# Fitting a minibinder to aminoglycoside-2''-adenylyltransferase

How do you grip a surface that mixes exposed aromatic rings with charges of both signs? The rings invite nonpolar cover, while the charges need water or a partner. That was the problem this site on aminoglycoside-2''-adenylyltransferase posed for an 85-residue minibinder.

The target: MSRKEVTTKEDIMTVIDILENAEITYWIDGGWGVDILAGKQTRDHRDIDINFDSRYTEKLLHILFEYGYEIDTDWKPVRMELYSEKYGYLDIHPFVLHEDGTAKQASLEGDWYQFDKDLFGSSVFEGRTIPCISVKGQKLFHSGYELRDKDRHDILILERMTE

The starting binder: RRKLTLEDMREVYRIVEAAAKEAFANGELLSRTSPAIKAAKALLSRLANRNGGGDDDDDDDDRDDDQLEFLMKPATFRQLQELQQ

Co-folded model of the target and the binder:
């Protein structure tokens, strides 16, 4: 059996419902995050990427297991990659959130990346306000290295939005 | 293909980080075609195929590229933060 290599609009809306019903603080990141900023799906995406409040890691995993997700790759505390036959790939990134709106994320080397609060935003997608990485955050996360074609596509979308 | 561990990723990351630091010292973007990044991708492939299975499909290259992206993004993000200090 081949794995599901495309996450649909319906799949990400299901993941969003899971997160919101569980009252877990999150932001959509990655390629879906760009399309949420754009207000429409602009391309196919393999993965859903989320950043979330690390305090809820066990709660989130328990709920995702009930939806048929299994851990595919466990790189705790940096990230975990999950897979569901029904919903496809989901990458979850634990963040330590601070009350002032900043955050930190564990690095591969065992220290921390620091994030200012203006990297976290929201946008309207499918008639809903969905928290997501801001346009500034997405541009920053794609800086400093030569992009793949899908990343160039996404950056062009973001640049048109900032006029 | 075997699943890469966090320690596998750290090993490859050290190559990518050094390459990012060198590119930034030269005022350049980190290139996907530089010798260091090609070596990092080759190491990812070797670690994932440690048992030497000849099972290849086009998806293996895509996974290596995704994992390489996972390493390049934080390496260059770190360099950008250091420039602001």
């Amino acid at each position: 059996m081949s794995r599901k290599e495309v996450t649909t609009k319906e799949d990400i809306m299901t993941v969003i419902d899971i997160l919101e019903n569980a009252e877990i603080t999150y932001w959509i990141d990655g390629g879906w995050g760009v399309d949420i900023l754009a207000g429409k799906q602009t391309r196919d995406h393999r993965d859903i990427d989320i950043n979330f409040d690390s305090r809820y890691t066990e709660k989130l995993l328990h709920i995702l297991f009930e939806y048929g997700y299994e851990i595919d790759t466990d790189w705790k505390p940096v990230r975990m990659e999950l897979y569901s036959e029904k919903y496809g790939y989901l990458d979850i990134h634990p963040f330590v959130l601070h009350e002032d709106g900043t955050a930190k994320q564990a690095s591969l080397e065992g220290d921390w990346y620091q994030f200012d609060k203006d990297l976290f935003g929201s946008s309207v997608f499918e008639g809903r306000t969905i928290p997501c990485i801001s346009v500034k955050g997405q541009k920053l996360f794609h800086s400093g290295y030569e992009l793949r074609d899908k990343d160039r596509h996404d950056i062009l979308i973001l640049e048109r939005m900032t006029e | 293909r075997r699943k890469l561990t966090l320690e596998d990723m750290r090993e490859v990351y050290r190559i990518v980080e050094a390459a990012a630091k060198e590119a930034f010292a030269n005022g350049e973007l980190l290139s996907r075609t530089s010798p260091a990044i090609k070596a990092a991708k080759a190491l990812l492939s070797r670690l994932a195929n440690r048992n030497g299975g000849g099972d290849d499909d086009d998806d293996d290259d895509d996974r290596d590229d995704d994992q390489l992206e996972f390493l390049m993004k934080p390496a260059t993000f770190r360099q950008l933060q250091e420039l602001q200090q």

Nothing here was made or assayed; every structure and outcome was computed.

## Trial 1

Swapping Glu17 to Phe, Phe24 to Thr and Asp66 to His was a predicted loss for binding. Asp66 had formed salt bridges with the target's Arg148 and Lys150, which a mostly neutral histidine did not replace. Thr24 also gave up the ring's contact with target Gly144. Those losses probably outweighed removing Glu17's charge from beside target Glu109.

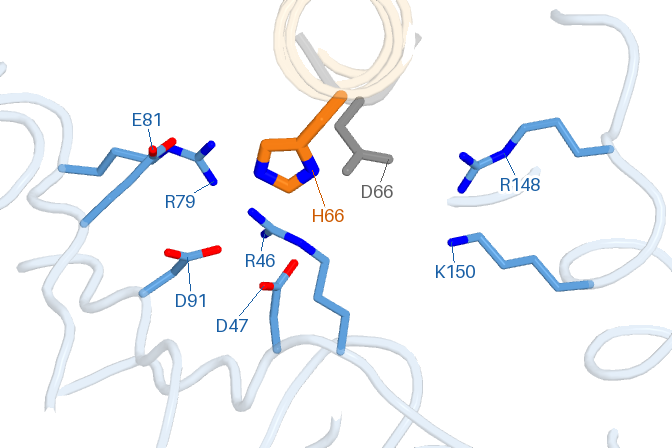
Asp66 to His near target Arg148 and Lys150, with the old side chain gray, the new one orange and target residues blue. Each close-up shows one of several predicted models, with close polar atoms joined by dashes; a bond that most other predictions lack is treated as absent in the text.

## Trial 2

Together, Leu30 to Arg and Asp66 to Tyr appeared to disfavor binding strongly in the prediction. Leu30, in a loop, had rested on target Tyr145 and made backbone hydrogen bonds with its neighbors, and Asp66's charge was gone again. The variant could not be placed reliably, so its contacts were unknown.

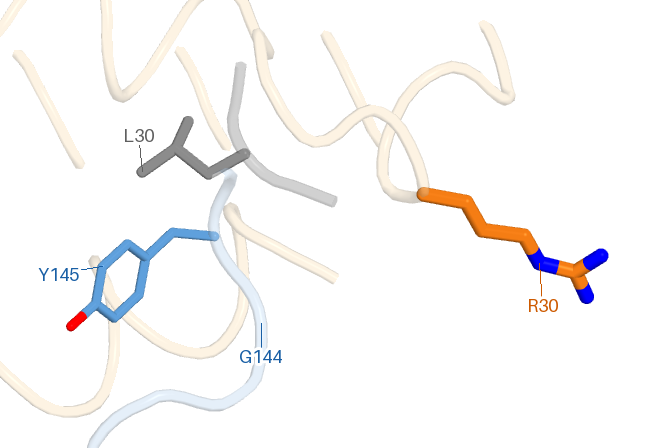
Leu30 to Arg, overlaid on the earlier pose, by target Gly144 and Tyr145.

## Trial 3

With Leu71 to Met, Lys73 to Ser and Arg78 to Glu, the binder was predicted to bind far worse. No dependable arrangement emerged. In helix 3, Lys73 had lain against target Phe141 and Tyr145, and Arg78 had paired with target Asp111. Shortening one and reversing the other's charge could each have hurt.

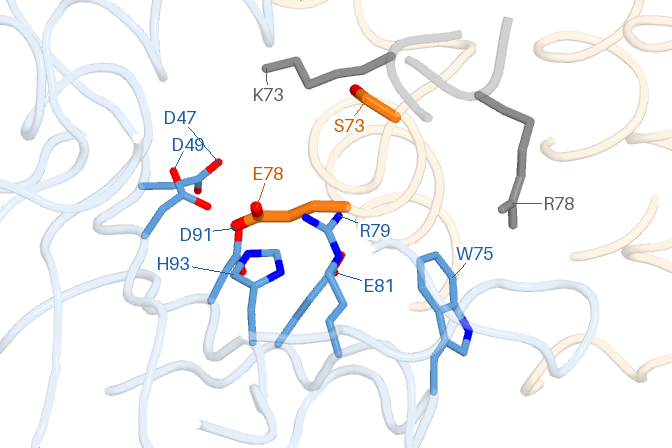
Arg78 to Glu and Lys73 to Ser, overlaid on the earlier pose, with target residues including Trp75, Arg79 and Glu81.

## Trial 4

Met9 to Phe, Glu17 to Lys and Leu80 to Met came out as a computed loss. Yet Phe9 still touched target Trp75, Lys17 turned a like-charge encounter with target Glu109 into a salt bridge, and Met80 traded target Ser143 for Leu140. These contacts offered no clear explanation.

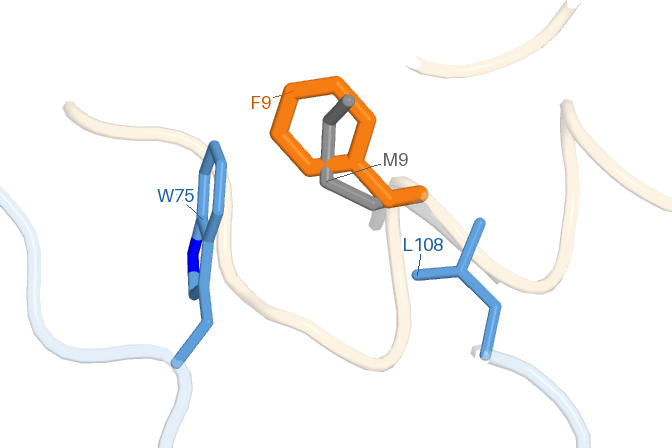
Met9 to Phe beside target Trp75 and Leu108.

## Trial 5

Phe70 to Met and Phe77 to Met, taken together, appeared to weaken modelled binding. Both methionines kept part of their helix 3 footprint, but position 70 lost target Leu108 and position 77 lost target Leu140. Flexible chains may have filled these spaces less well than the rings.

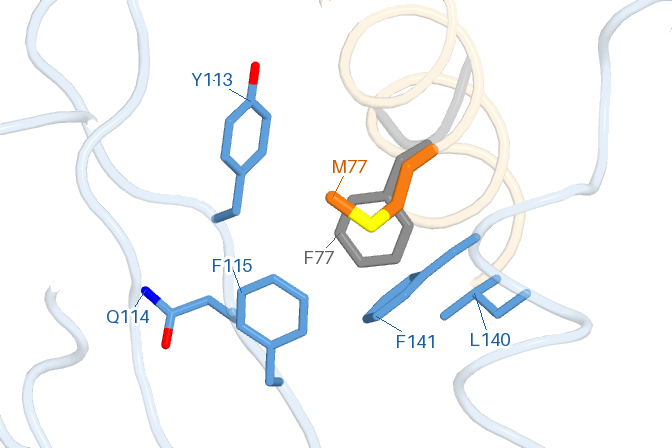
Phe77 to Met among target Tyr113, Phe115, Leu140 and Phe141.

## Trial 6

With Thr5 to Val and Phe70 to Tyr, the binder was expected to bind worse. Position 5 only grazed target Trp75 either way. Tyr70 gained a hydrogen bond to target Arg79 but left Leu108, and binder Glu69 slipped off target Tyr145. The new bond apparently did not compensate.

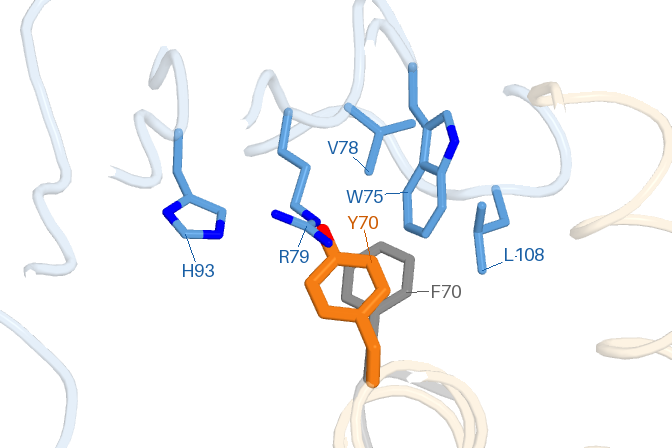
Phe70 to Tyr near target Trp75, Arg79 and Leu108.

## Trial 7

Gln67 to Asn and Leu80 to Ile was a predicted gain, and both swaps entered the running best. Position 67 stayed marginal, but Ile80 kept leucine's contact with target Ser143 and added Leu140. Methionine had reached Leu140 only while losing Ser143, so isoleucine's shape may have suited this spot, though it was never tried alone.

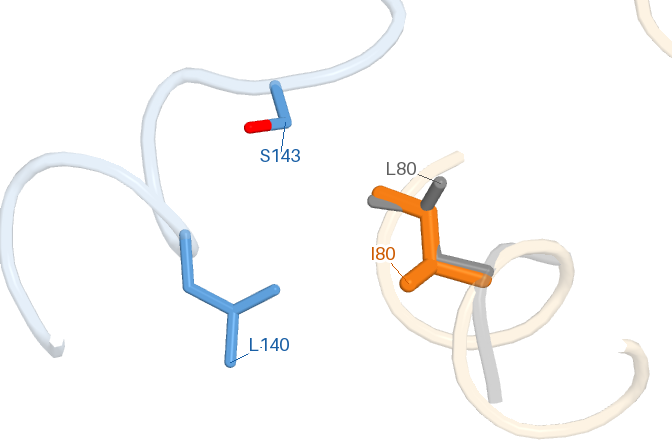
Leu80 to Ile beside target Leu140 and Ser143.

## Trial 8

Arg14 to Ile, Ser31 to Pro and Phe70 to Leu appeared to disfavor modelled binding sharply. Leu70 held target Trp75 and Arg79 but lost Val78 and Leu108. Ile14 and Pro31 shed faint contacts, and binder Leu30 came off target Tyr145, perhaps because the adjacent proline reshaped the loop.

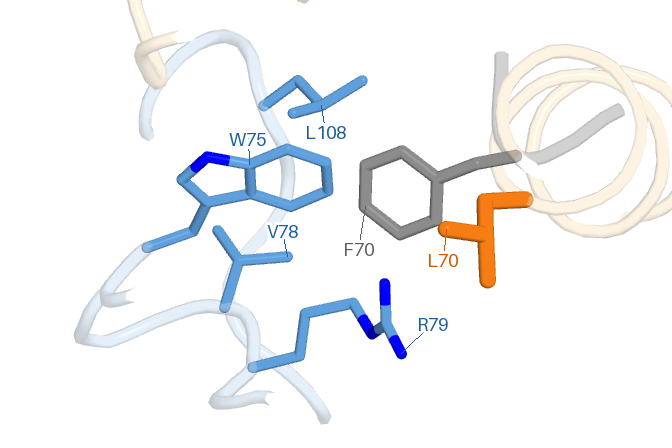
Phe70 to Leu among target Trp75, Val78, Arg79 and Leu108.

## Trial 9

With Leu6 to Glu, Arg32 to Ile and Lys73 to Arg, predicted binding was far worse. Glu6 abandoned target Trp75, a poor partner for a carboxylate, and Ile32 lost arginine's hold on target Glu146 and Arg148. Arg73 exchanged target Tyr145 for a salt bridge with Asp29. Loosening two separate anchors was the likely trouble.

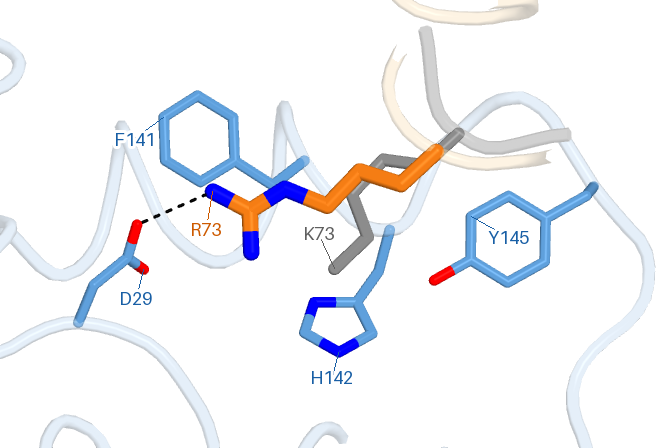
Lys73 to Arg near target Asp29, Phe141 and Tyr145.

## Trial 10

Arg10 to Glu, Leu30 to Met and Glu69 to Ala was a computed loss. Met30 preserved leucine's contacts, which pointed suspicion elsewhere. Glu10, in helix 1, lost the hydrogen bond to target Leu108's backbone. Ala69 lost glutamate's hydrogen bond to target Tyr145 and its salt bridge with Arg148.

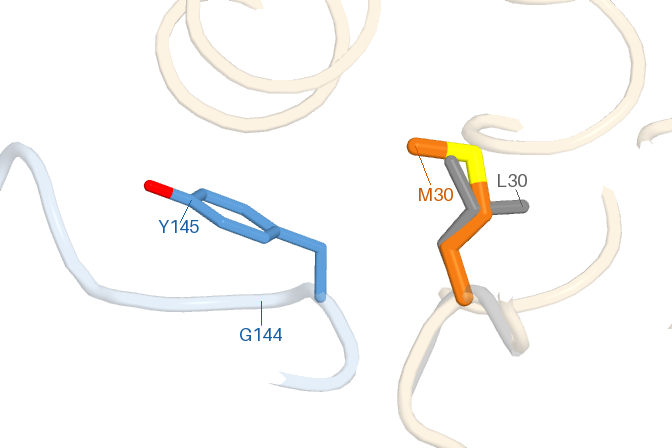
Leu30 to Met beside target Gly144 and Tyr145.

## Trial 11

Glu69 to Thr, Pro74 to Lys and Phe77 to Leu appeared to favor predicted binding, and all three joined the running best. Thr69 gave up target Tyr145 but, unlike alanine, hydrogen-bonded to Arg148, and it put no negative charge near Asp151. Lys74 reached target Gln105 and bonded to Tyr113 through a backbone NH, which proline lacks. Leu77 lost target Phe141 but, unlike methionine, kept Leu140. No swap could claim sole credit.

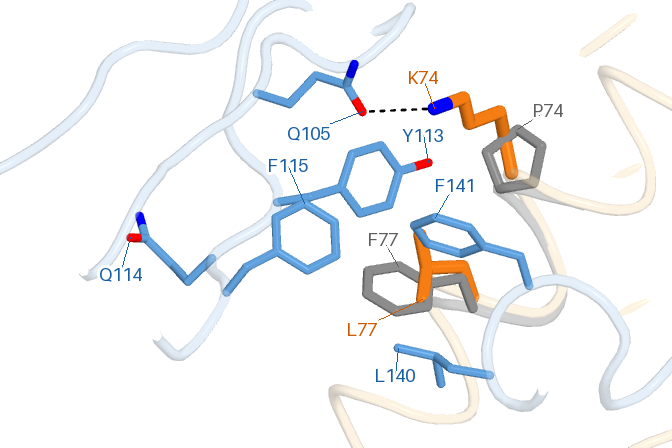
Phe77 to Leu and Pro74 to Lys near target Gln105, Tyr113, Phe115 and Leu140.

## Trial 12

With Asp62 to Glu and Lys73 to Arg, expected binding was about the same, so the running best stood. Glu62 merely brushed target Lys150. Arg73 lay against target Phe141 and Tyr145 as lysine had, suggesting that arginine was not the main problem in trial 9.

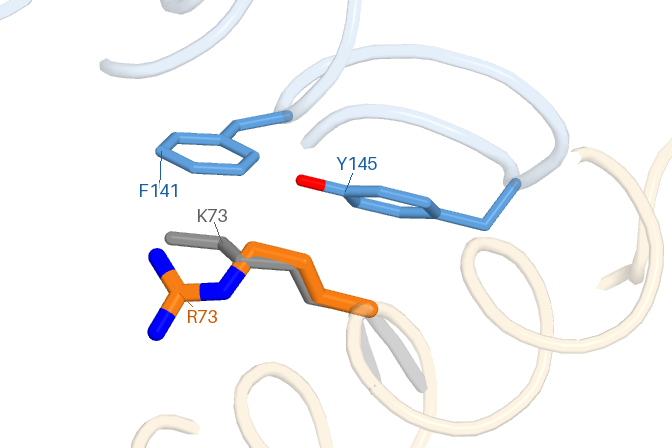
Lys73 to Arg against target Phe141 and Tyr145.

## Trial 13

Arg50 to Glu, Lys73 to Arg and Thr76 to Ala was predicted to be binding-neutral. Position 50 stayed clear of the interface, and Arg73 kept its aromatic partners while nearing target Arg79. Ala76 lost threonine's hydrogen bond to target Ser143's backbone but still nestled against Gly144 and Tyr145.

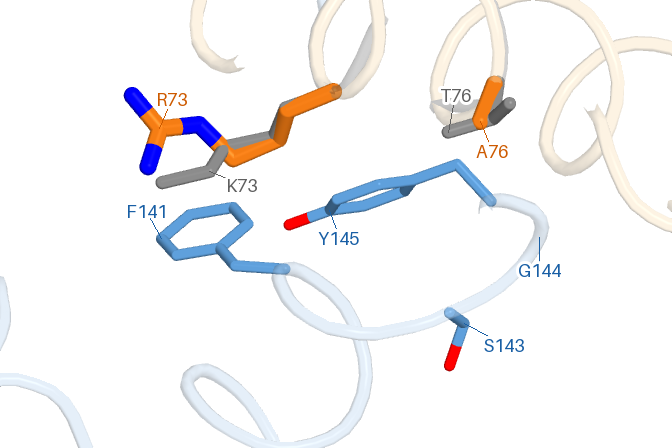
Thr76 to Ala and Lys73 to Arg by target Phe141, Ser143, Gly144 and Tyr145.

## Trial 14

Thr33 to Ser with Thr76 to Ala appeared to leave modelled binding about level. Either residue at loop position 33 only skimmed target Glu146. Ala76 again kept the packing without the hydrogen bond, suggesting that the hydroxyl was dispensable.

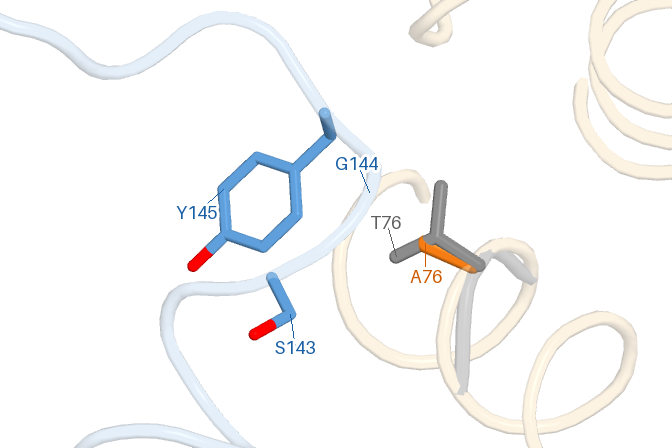
Thr76 to Ala beside target Ser143, Gly144 and Tyr145.

## Trial 15

With just Lys73 to Arg and Thr76 to Ala, the binder was again expected to bind much the same. Both positions kept their packing partners, although binder Arg32 lost a hydrogen bond to target Glu146's backbone. A close fit around target Tyr145 seemed to matter more than the exact residues.

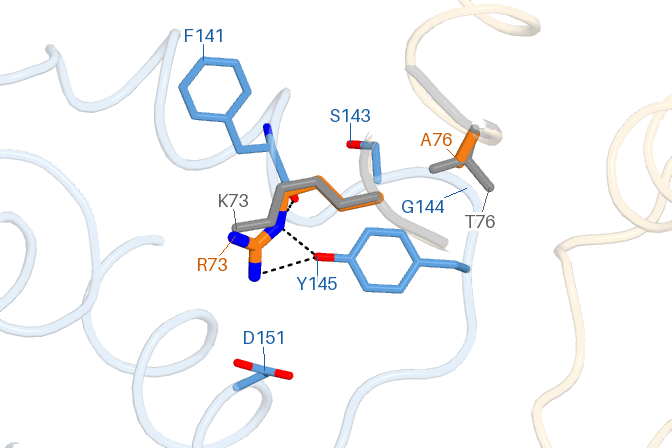
Thr76 to Ala and Lys73 to Arg near target Phe141, Gly144, Tyr145 and Asp151.

## Trial 16

Leu29 to Pro and Asp59 to Lys was computed to be binding-neutral. Pro29 reduced leucine's packing on target Gly144 to a light touch, and Lys59 only grazed target Ser2 and Glu5. Neither position seemed to bear much load.

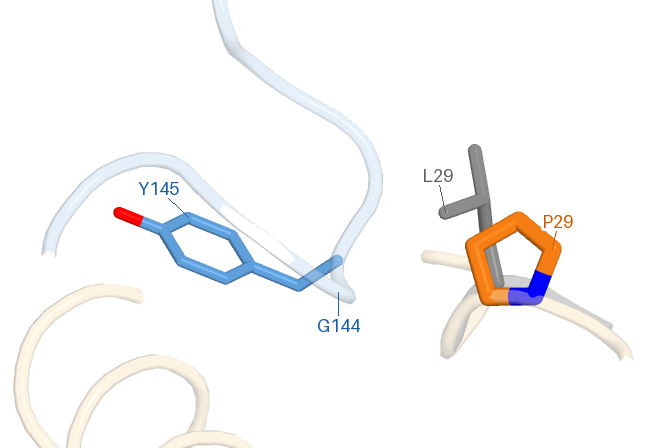
Leu29 to Pro beside target Gly144 and Tyr145.

## Trial 17

Arg32 to Ala and Leu71 to Gly appeared to disfavor predicted binding heavily. No trustworthy pose remained. Arg32 had hydrogen-bonded to target Glu146 and lain along Arg148, beyond alanine's reach. Leu71 had scarcely met target Leu108, but glycine could have destabilized helix 3.

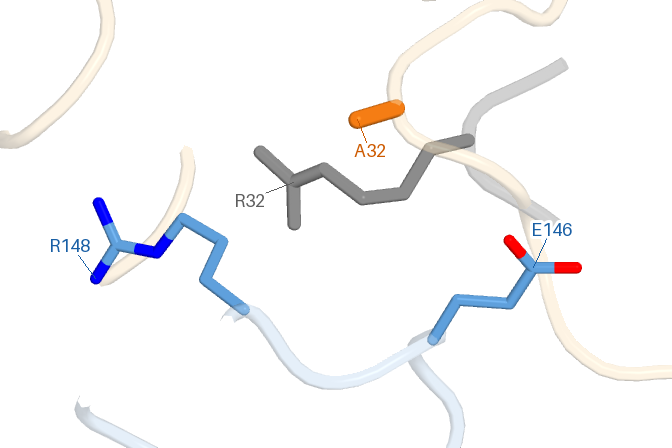
Arg32 to Ala with target Glu146 and Arg148.

## What the predictions favored

The overall best came from trial 11 and was predicted to bind far better than the start, with a confidently modelled interface. It carried Gln67 to Asn, Glu69 to Thr, Pro74 to Lys, Phe77 to Leu and Leu80 to Ile.

The final binder: RRKLTLEDMREVYRIVEAAAKEAFANGELLSRTSPAIKAAKALLSRLANRNGGGDDDDDDDDRDDDNLTFLMKKATLRQIQELQQ

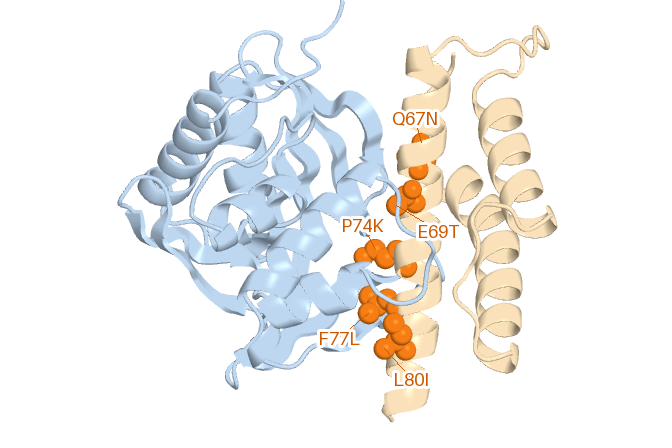
The final complex, target pale blue and binder pale orange, with side chains changed from the start as orange spheres.

So what did this target want? Swaps came in groups, so each preference is an inference. The predictions favored nonpolar cover: binder Leu6, Met9 and Phe70 on target Trp75, and binder Leu77 and Ile80 around target Leu140. Around target Tyr145, they favored a long basic side chain at binder position 73 and a small one at 76, with binder Leu30 and Arg32 holding the target's Gly144 to Arg148 stretch.

Polar groups did well with nearby partners: binder Asp66 with target Arg148 and Lys150, binder Thr69 with target Arg148, and binder Lys74 with target Gln105 and Tyr113. Binder Arg10 and Arg78, which bonded to the target's backbone, looked worth keeping.

The predictions argued against acids at binder positions 6, 10 and 78, and against removing Asp66's charge. Every variant that replaced binder Arg32, Phe70 or Leu71 also fared worse, so those were best left alone.